Designing a nanobody against a molybdopterin synthase sulfur carrier

How do you grip a small protein whose sequence mixes oily side chains with charged ones, then trails off into proline, valine, serine and glycine? A binder has to cover nonpolar surface while finding partners for any polar groups it takes away from water. That is the problem posed by the molybdopterin synthase sulfur carrier subunit from Aquificota.

Target sequence: MKVKVLYFSSLKDRIKKSQEVIDIKEKTTVGEFIKILKERYPELEKNFDNVMIAVNEEYASSDQVLKEGDTVAIIPPVSGG

Starting nanobody: QVQLQESGGGLVQPGGSLRLSCAASGSTDSIELEGWYRQVPGKERELVATIHSGGFRFFADSARGRFTISRGNAKNTVYLQMNNLKPEDTAVYYCWSRDDTPDDETTWGQGTQVTVSS

Predicted starting complex, target first:
């Protein structure tokens, strides 16, 4: 199944993309998807450790199951929290 | 280099509405993300809504359907329209912004109190 990933701030800068489409297995959770991104960009592994995740304009937990055509926004953490 | 000033907080009855404003000044041309945080005393802070410079918006589940986030025509002001307010929306609301820089630097406002009580 396909999902669209949106990158922001330092992730966008380091990946050199604002978005991409990634093909993943059915029933992949948000948490599992982050692991896929860490494998895709291993030099950015720590950058993915504390990100905020939104699915289809709604903030999501790591347990949420992704669906075909979902948009996943990866937002670096807001400092000072 | 960015400075943020919140306004629009206050006391409102359940079911009422408030519009919060976050006016940005200084080096605003490179702002990528802006949004609102809230903190209930004794609890962790929570993100409420975020707006991207390209127009994408993100909402917490607690805000979905009741709140909207928008940017003014001059792009120096972000608004949080809060409708159908509930006592659990009582918190200090902080606006924040982040530049399009690799260091993820975040600027914070000083906060505005929202109190929903009869």
């Amino acid at each position: 199944m396909k999902v669209k990933v949106l990158y922001f701030s330092s992730l966008k800068d380091r990946i050199k993309k604002s978005q991409e489409v990634i093909d993943i297995k059915e029933k992949t959770t948000v948490g599992e998807f982050i692991k896929i991104l860490k494998e895709r960009y291993p030099e950015l592994e720590k950058n993915f450790d504390n990100v905020m995740i939104a699915v289809n304009e709604e903030y999501a937990s790591s347990d949420q199951v992704l669906k075909e055509g979902d948009t996943v926004a990866i937002i670096p953490p807001v400092s000072g929290g | 280099q960015v400075q943020l000033q919140e306004s629009g907080g206050g006391l409102v009855q359940p079911g009422g509405s408030l519009r919060l404003s976050c006016a940005a000044s200084g080096s605003t041309d490179s702002i990528e993300l802006e949004g609102w945080y809230r903190q209930v005393p004794g609890k962790e802070r929570e993100l409420v809504a975020t707006i991207h410079s390209g127009g994408f918006r993100f909402f917490a589940d607690s805000a979905r359907g009741r709140f909207t986030i928008s940017r003014g025509n001059a792009k120096n002001t972000v608004y949080l329209q809060m409708n159908n307010l509930k006592p659990e929306d009582t918190a200090v609301y902080y606006c924040w912004s982040r530049d399009d820089t690799p260091d993820d630097e975040t600027t914070w406002g000083q906060g505005t109190q929202v109190t929903v009580s009869s």

Nothing here is measured: all structures and binding effects are computational predictions. Residues are numbered sequentially along each chain, not by an antibody scheme. In each round, a script makes substitutions in the working design, the best so far. The starting nanobody has no reliably predicted position on the target.

Round 1. Q: What does F59N, an amide in place of a ring in CDR2, do? A: It scores level with the starting design. The nanobody cannot be placed with confidence before or after, so there are no contacts to interpret.

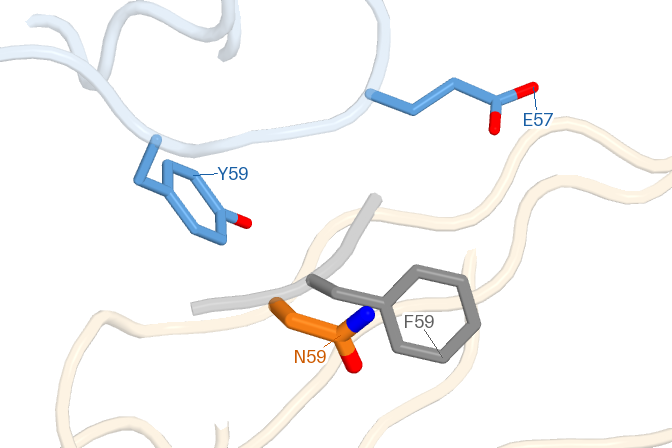
F59N with target E57 and Y59, showing the old side chain in gray, the new one in orange and target residues in blue. In every panel, a dashed line is a polar contact in that particular model; the description keeps to bonds found in a majority of the models.

Round 2. Q: How does W96S/T106Q fare in CDR3? A: The pair is computed to be neutral. Removing a large ring and lengthening a polar side chain leaves the binding arrangement uncertain, and neither substitution is kept.

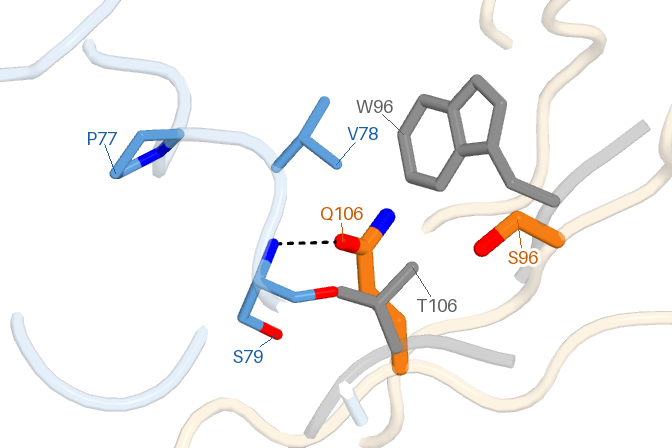
W96S/T106Q with target P77, V78 and S79.

Round 3. Q: What about H52M in CDR2? A: It scores about the same as the working design. Flexible, nonpolar methionine gives no clearer placement than histidine, which stays.

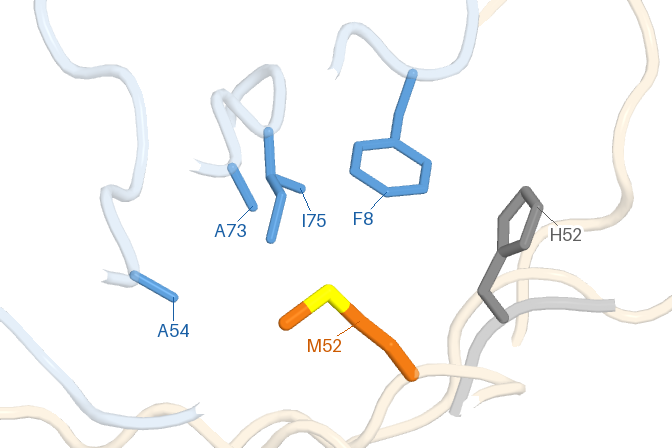
H52M with target F8, A54, A73 and I75.

Round 4. Q: What comes of H52F/D104Y, spanning CDR2 and CDR3? A: The prediction hardly moves. These aromatic rings could in principle cover nonpolar surface, but no dependable complex emerges, and both are dropped.

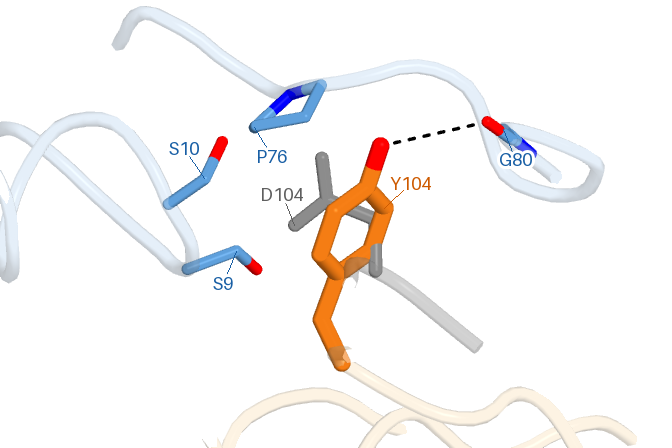
D104Y with target S9, S10, P76 and G80.

Round 5. Q: Does D100E in CDR3 change anything? A: It is computed to make little difference. The same negative charge on a longer arm leaves the placement unresolved, so aspartate remains.

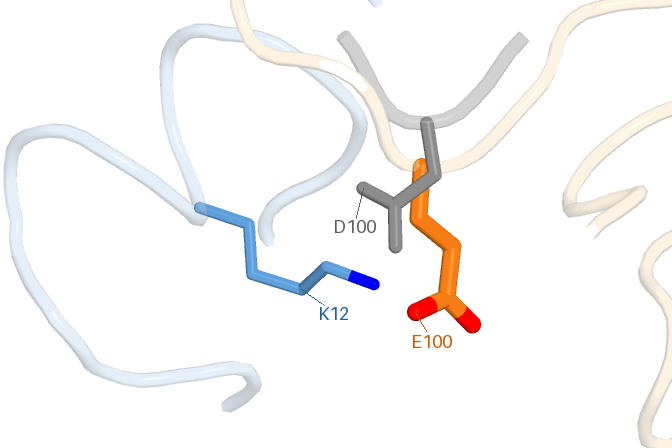
D100E with target K12.

Round 6. Q: How does P102S in CDR3 compare? A: It scores on a par with the working design and is set aside. Serine generally allows a loop more freedom than proline, but the complex is still undefined.

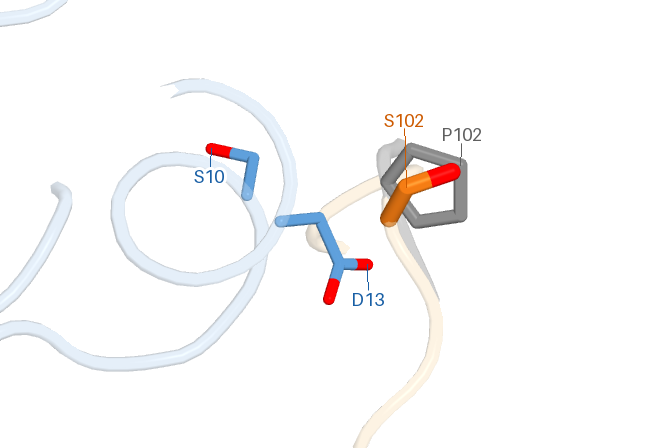
P102S with target S10 and D13.

Round 7. Q: And P102L, at the same position? A: This is also computed to be neutral. A nonpolar replacement settles the placement no better than a polar one, and the starting sequence remains the working design.

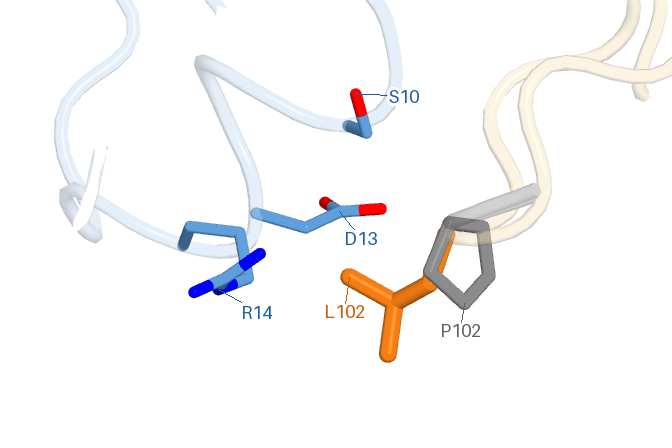
P102L with target S10, D13 and R14.

Round 8. Q: What happens with R98I in CDR3? A: It is computed to be favorable and joins the working design. The nanobody now has a credible position, with its I98 resting against P76 and V78 of the target's tail. Both are nonpolar, so a compact hydrocarbon side chain probably suits them better than long, charged arginine.

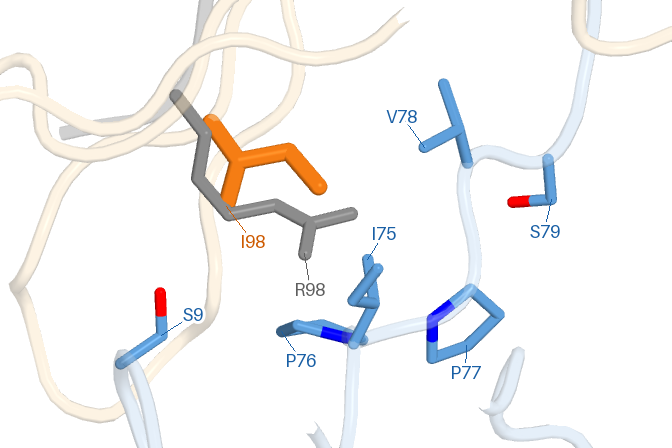
R98I with target S9 and the stretch from I75 to S79.

Round 9. Q: How does R57F/T101N, in CDR2 and CDR3, fare? A: It scores below the working design and is discarded. Beforehand, binder R57 only grazes target E57, and binder T101 brushes target S9 and S10. Afterward, the complex is uncertain again. Such marginal contacts do not explain the loss, and neither substitution can be singled out.

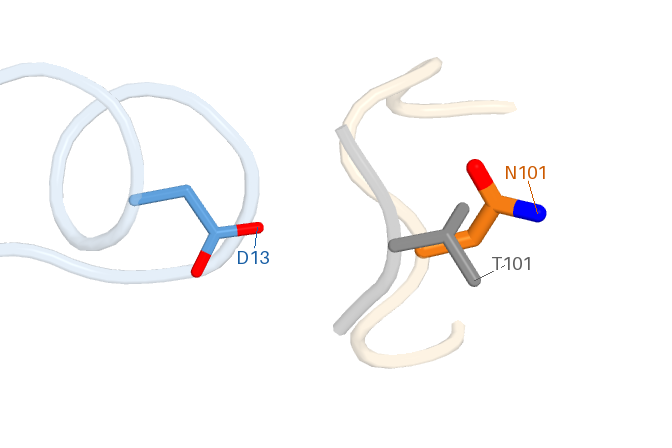
T101N with target D13.

Round 10. Q: What is the effect of E32D/R57T, in CDR1 and CDR2? A: The pair scores above the working design, and both are kept. Like the longer glutamate, binder D32 hydrogen-bonds to the backbone and side chain of target S9 and forms a salt bridge with target K12, though it gives up packing against target F8. Binder position 57 still only skims target E57, and binder W108 stops packing against target S79. The contacts offer no clear reason for the gain.

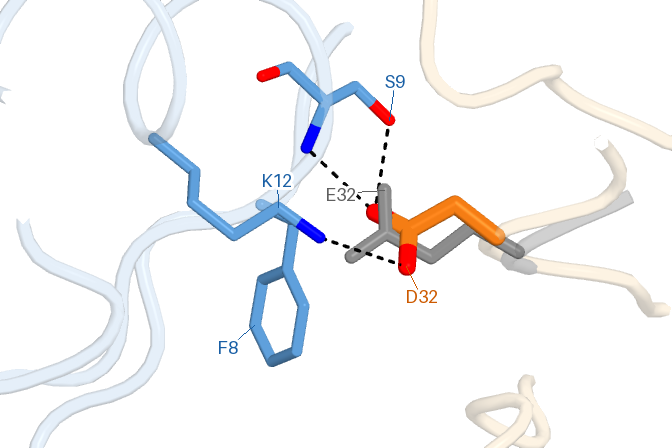
E32D with target F8, S9 and K12.

Round 11. Q: What does T50Y do in CDR2? A: It is computed to be strongly unfavorable, so threonine stays. Binder T50 hydrogen-bonds with target Y59, partly through backbone, whereas the tyrosine variant cannot be reliably placed. A plausible reading is that the large ring does not fit where the small hydroxyl-bearing side chain does.

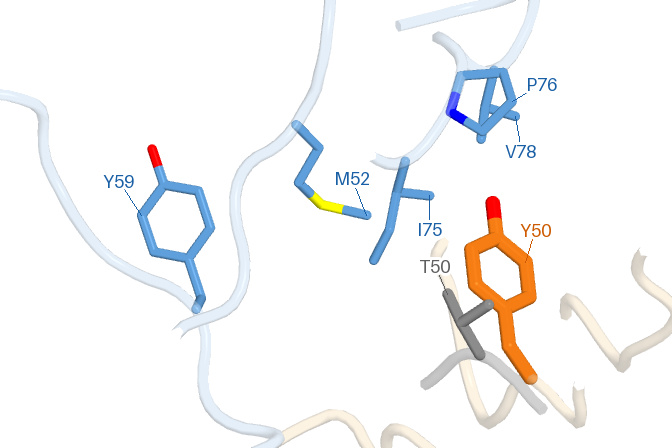
T50Y with target M52, Y59, I75, P76 and V78.

Round 12. Q: How about F56R, also in CDR2? A: It scores above the working design and is carried forward. Binder R56 lies against target L6, as the phenylalanine does, presumably using the hydrocarbon part of its side chain. It also brings a positive charge near target K4, which would ordinarily be a cost, so the contacts leave the improvement unexplained.

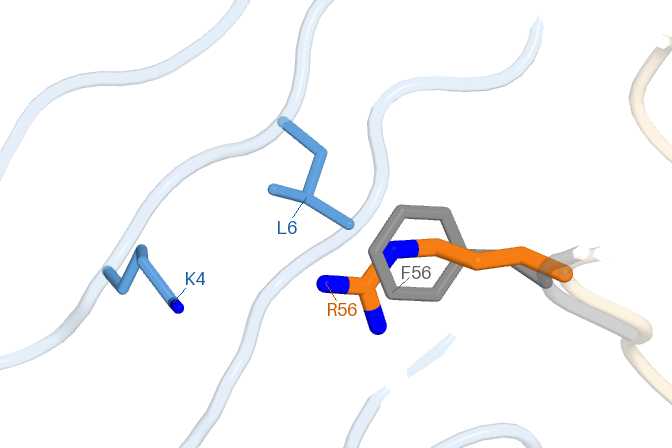
F56R with target K4 and L6.

Round 13. Q: What follows from T57D/D99Y, in CDR2 and CDR3? A: It scores far below the working design and is dropped. The contacts look unchanged: binder position 57 has a glancing contact with target E57, and binder position 99 keeps a backbone hydrogen bond to target S9. An acid near another acid, or extra bulk in CDR3, might be responsible, but the contacts establish neither.

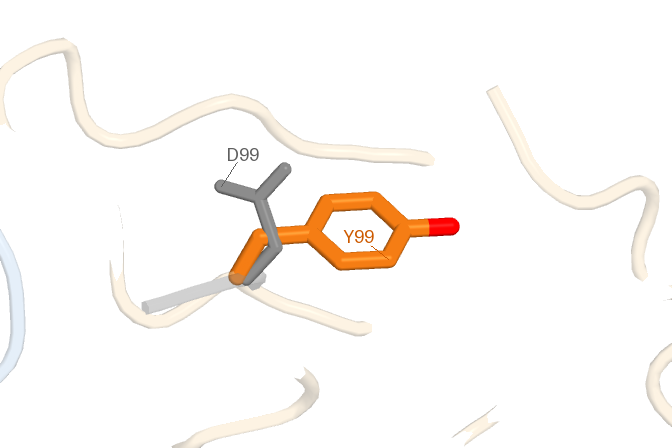
D99Y, with no target residue near enough to be drawn.

Round 14. Q: How does T50Y/W96G, again in CDR2 and CDR3, compare? A: It is computed to be highly unfavorable, and neither is adopted. In the working design, binder T50 hydrogen-bonds with target Y59 and binder W96 covers target V78; the variant has no trustworthy placement. Since T50Y alone causes a large drop in round 11, this says little about glycine itself.

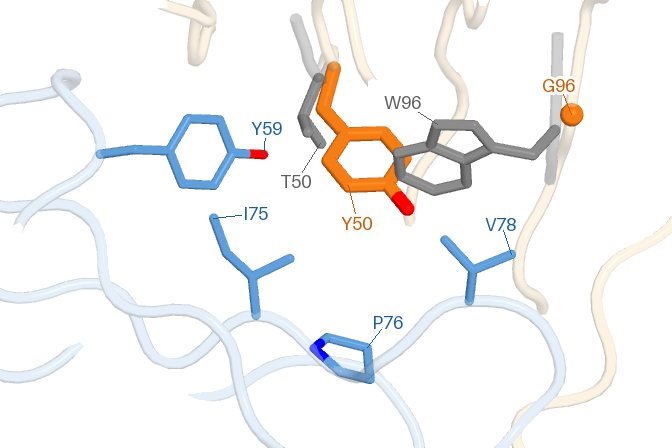
T50Y/W96G with target Y59, I75, P76 and V78.

Round 15. Q: What does T106W bring to CDR3? A: It scores below the working design, which keeps threonine. Binder T106 hydrogen-bonds to the backbone of target S79. Tryptophan instead lies along target P76, P77 and V78 and bonds to the P77 backbone, while binder P102 gains a backbone hydrogen bond to target R14. However, binder framework residues R45 and W108 lose their hydrogen bonds to the backbone of target G80 and S79, respectively. The hold on the end of the tail may be worth more than the added packing.

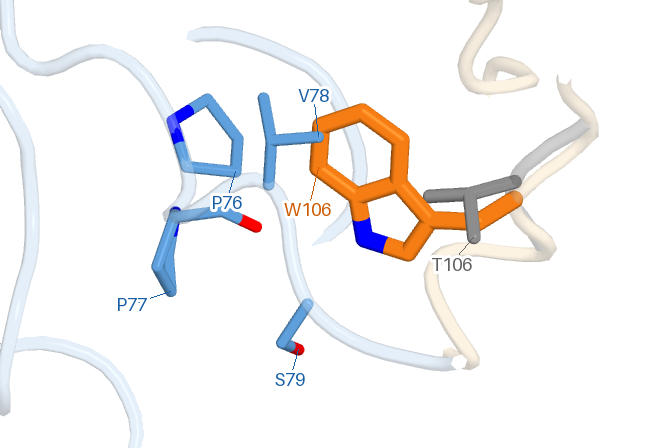
T106W with target P76, P77, V78 and S79.

Round 16. Q: What happens with I98E in CDR3? A: It is computed to be strongly unfavorable, and isoleucine stays. Glutamate still meets target P76 but trades target V78 for S9. Binder D100 gains packing against that serine, while binder D32 loses a hydrogen bond to it and binder L33 no longer packs against target P76. With both arginine and glutamate scoring below isoleucine, this nonpolar patch appears to disfavor charge of either sign.

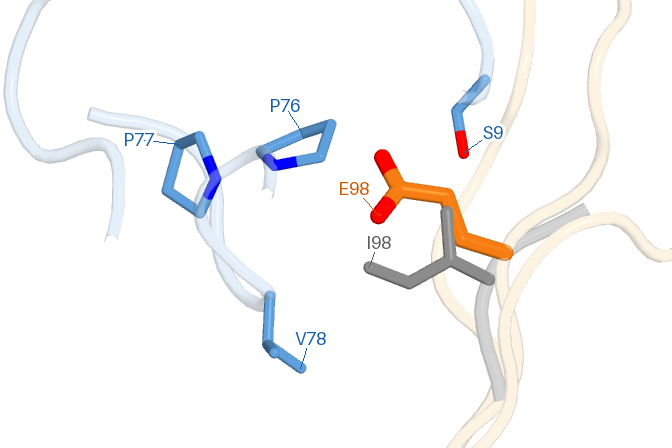
I98E with target S9, P76, P77 and V78.

Round 17. Q: How does F59N in CDR2 fare in the present working design? A: It is computed to be favorable and is kept. Either residue makes backbone-to-backbone hydrogen bonds with target E57 and Y59, so the differences lie nearby. Binder R56 gains packing and a salt bridge with target E57, and binder D61 is no longer close to the like charge of target E58. Binder T50 exchanges its backbone hydrogen bond to target Y59 for packing, while binder A60 loses its packing there. Better charge pairing may explain the gain. The same substitution is neutral in round 1, perhaps because that design has no settled interface to adjust.

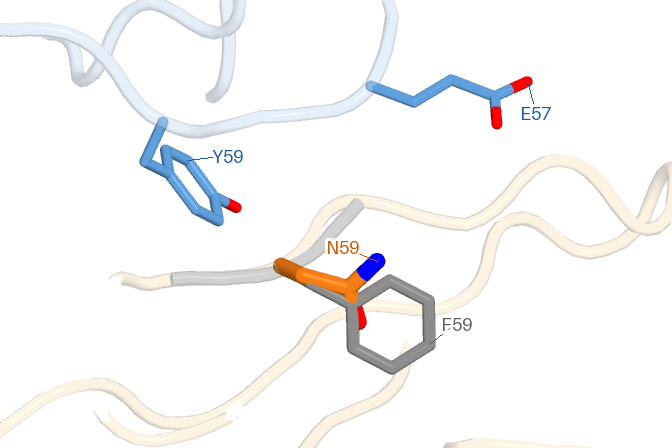
F59N with target E57 and Y59.

Round 18. Q: What comes of P102T/T106N in CDR3? A: It scores far below the working design and is not retained. Binder P102 lightly brushes target S10, D13 and R14, and threonine brushes only S10 and D13. At binder position 106, faint contact with the tail becomes packing against target V78 and a hydrogen bond to target S79. These contacts do not account for the drop. Losing proline's rigidity could matter, but its solo replacements come before there is a defined complex, so they cannot settle the point.

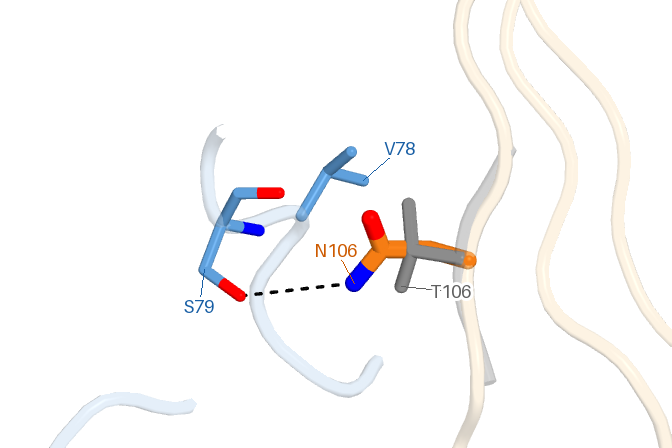
T106N with target V78 and S79.

Round 19. Q: What is the effect of W96Y/D100S in CDR3? A: It scores above the working design, and both are adopted. Tyrosine preserves the aromatic contact with target V78. Binder S100 sits against target S9, giving up aspartate's salt bridge with target K12 but also its nearness to negatively charged target D13. Binder I98 loses its packing with target V78, while binder T106 gains packing there and hydrogen-bonds to the backbone and side chain of target S79. Less repulsion or a better seated tail could be responsible; the substitutions are not tested separately.

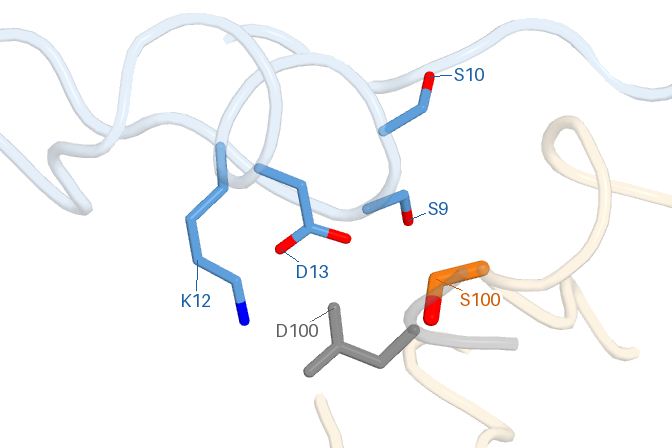
D100S with target S9, S10, K12 and D13.

The best design overall is the one from round 19, carrying E32D/F56R/R57T/F59N/W96Y/R98I/D100S. It scores far above the start, and its interface is predicted with confidence.

Final nanobody: QVQLQESGGGLVQPGGSLRLSCAASGSTDSIDLEGWYRQVPGKERELVATIHSGGRTFNADSARGRFTISRGNAKNTVYLQMNNLKPEDTAVYYCYSIDSTPDDETTWGQGTQVTVSS

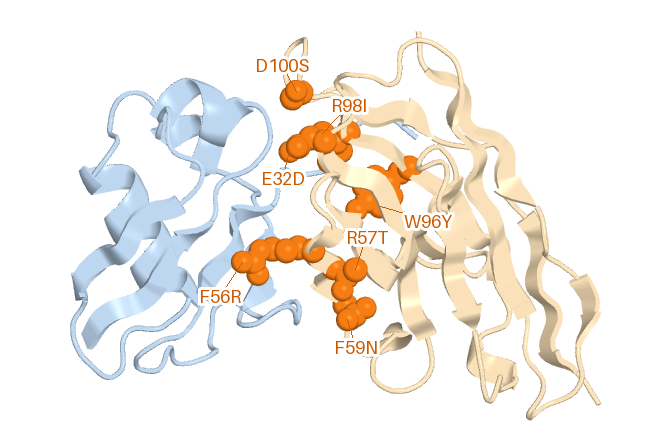
The whole final complex, with the target in pale blue, the binder in pale orange and side chains that differ from the start as orange spheres.

So what does this target want? The predictions favor nonpolar cover for its tail: binder I98 and L33 against target P76, and binder aromatics Y37, Y96 and W108 around target V78. Position 98 has the clearest evidence, favoring isoleucine over either charged residue tried. Further along, binder T106, W108 and R45 hydrogen-bond to the target's backbone from S79 to G81.

In CDR2, the predictions favor small, polar T50 beside target Y59, asparagine at 59 with its backbone paired to the target's, and arginine at 56 reaching target L6 and E57. Binder F58, never varied, lays its ring among target F8, A54, Y59, A73 and I75, while framework R64 pairs with target E58. Around target S9 and S10, the modelled interface uses short polar side chains: binder D32, S100 and D104.

The predictions argue against charge at binder position 98, a large ring at 50 or 106, and extra packing that costs hydrogen bonds to the end of the tail. R57F/T101N, T57D/D99Y and P102T/T106N are also disfavored, though that evidence applies only to the pairs.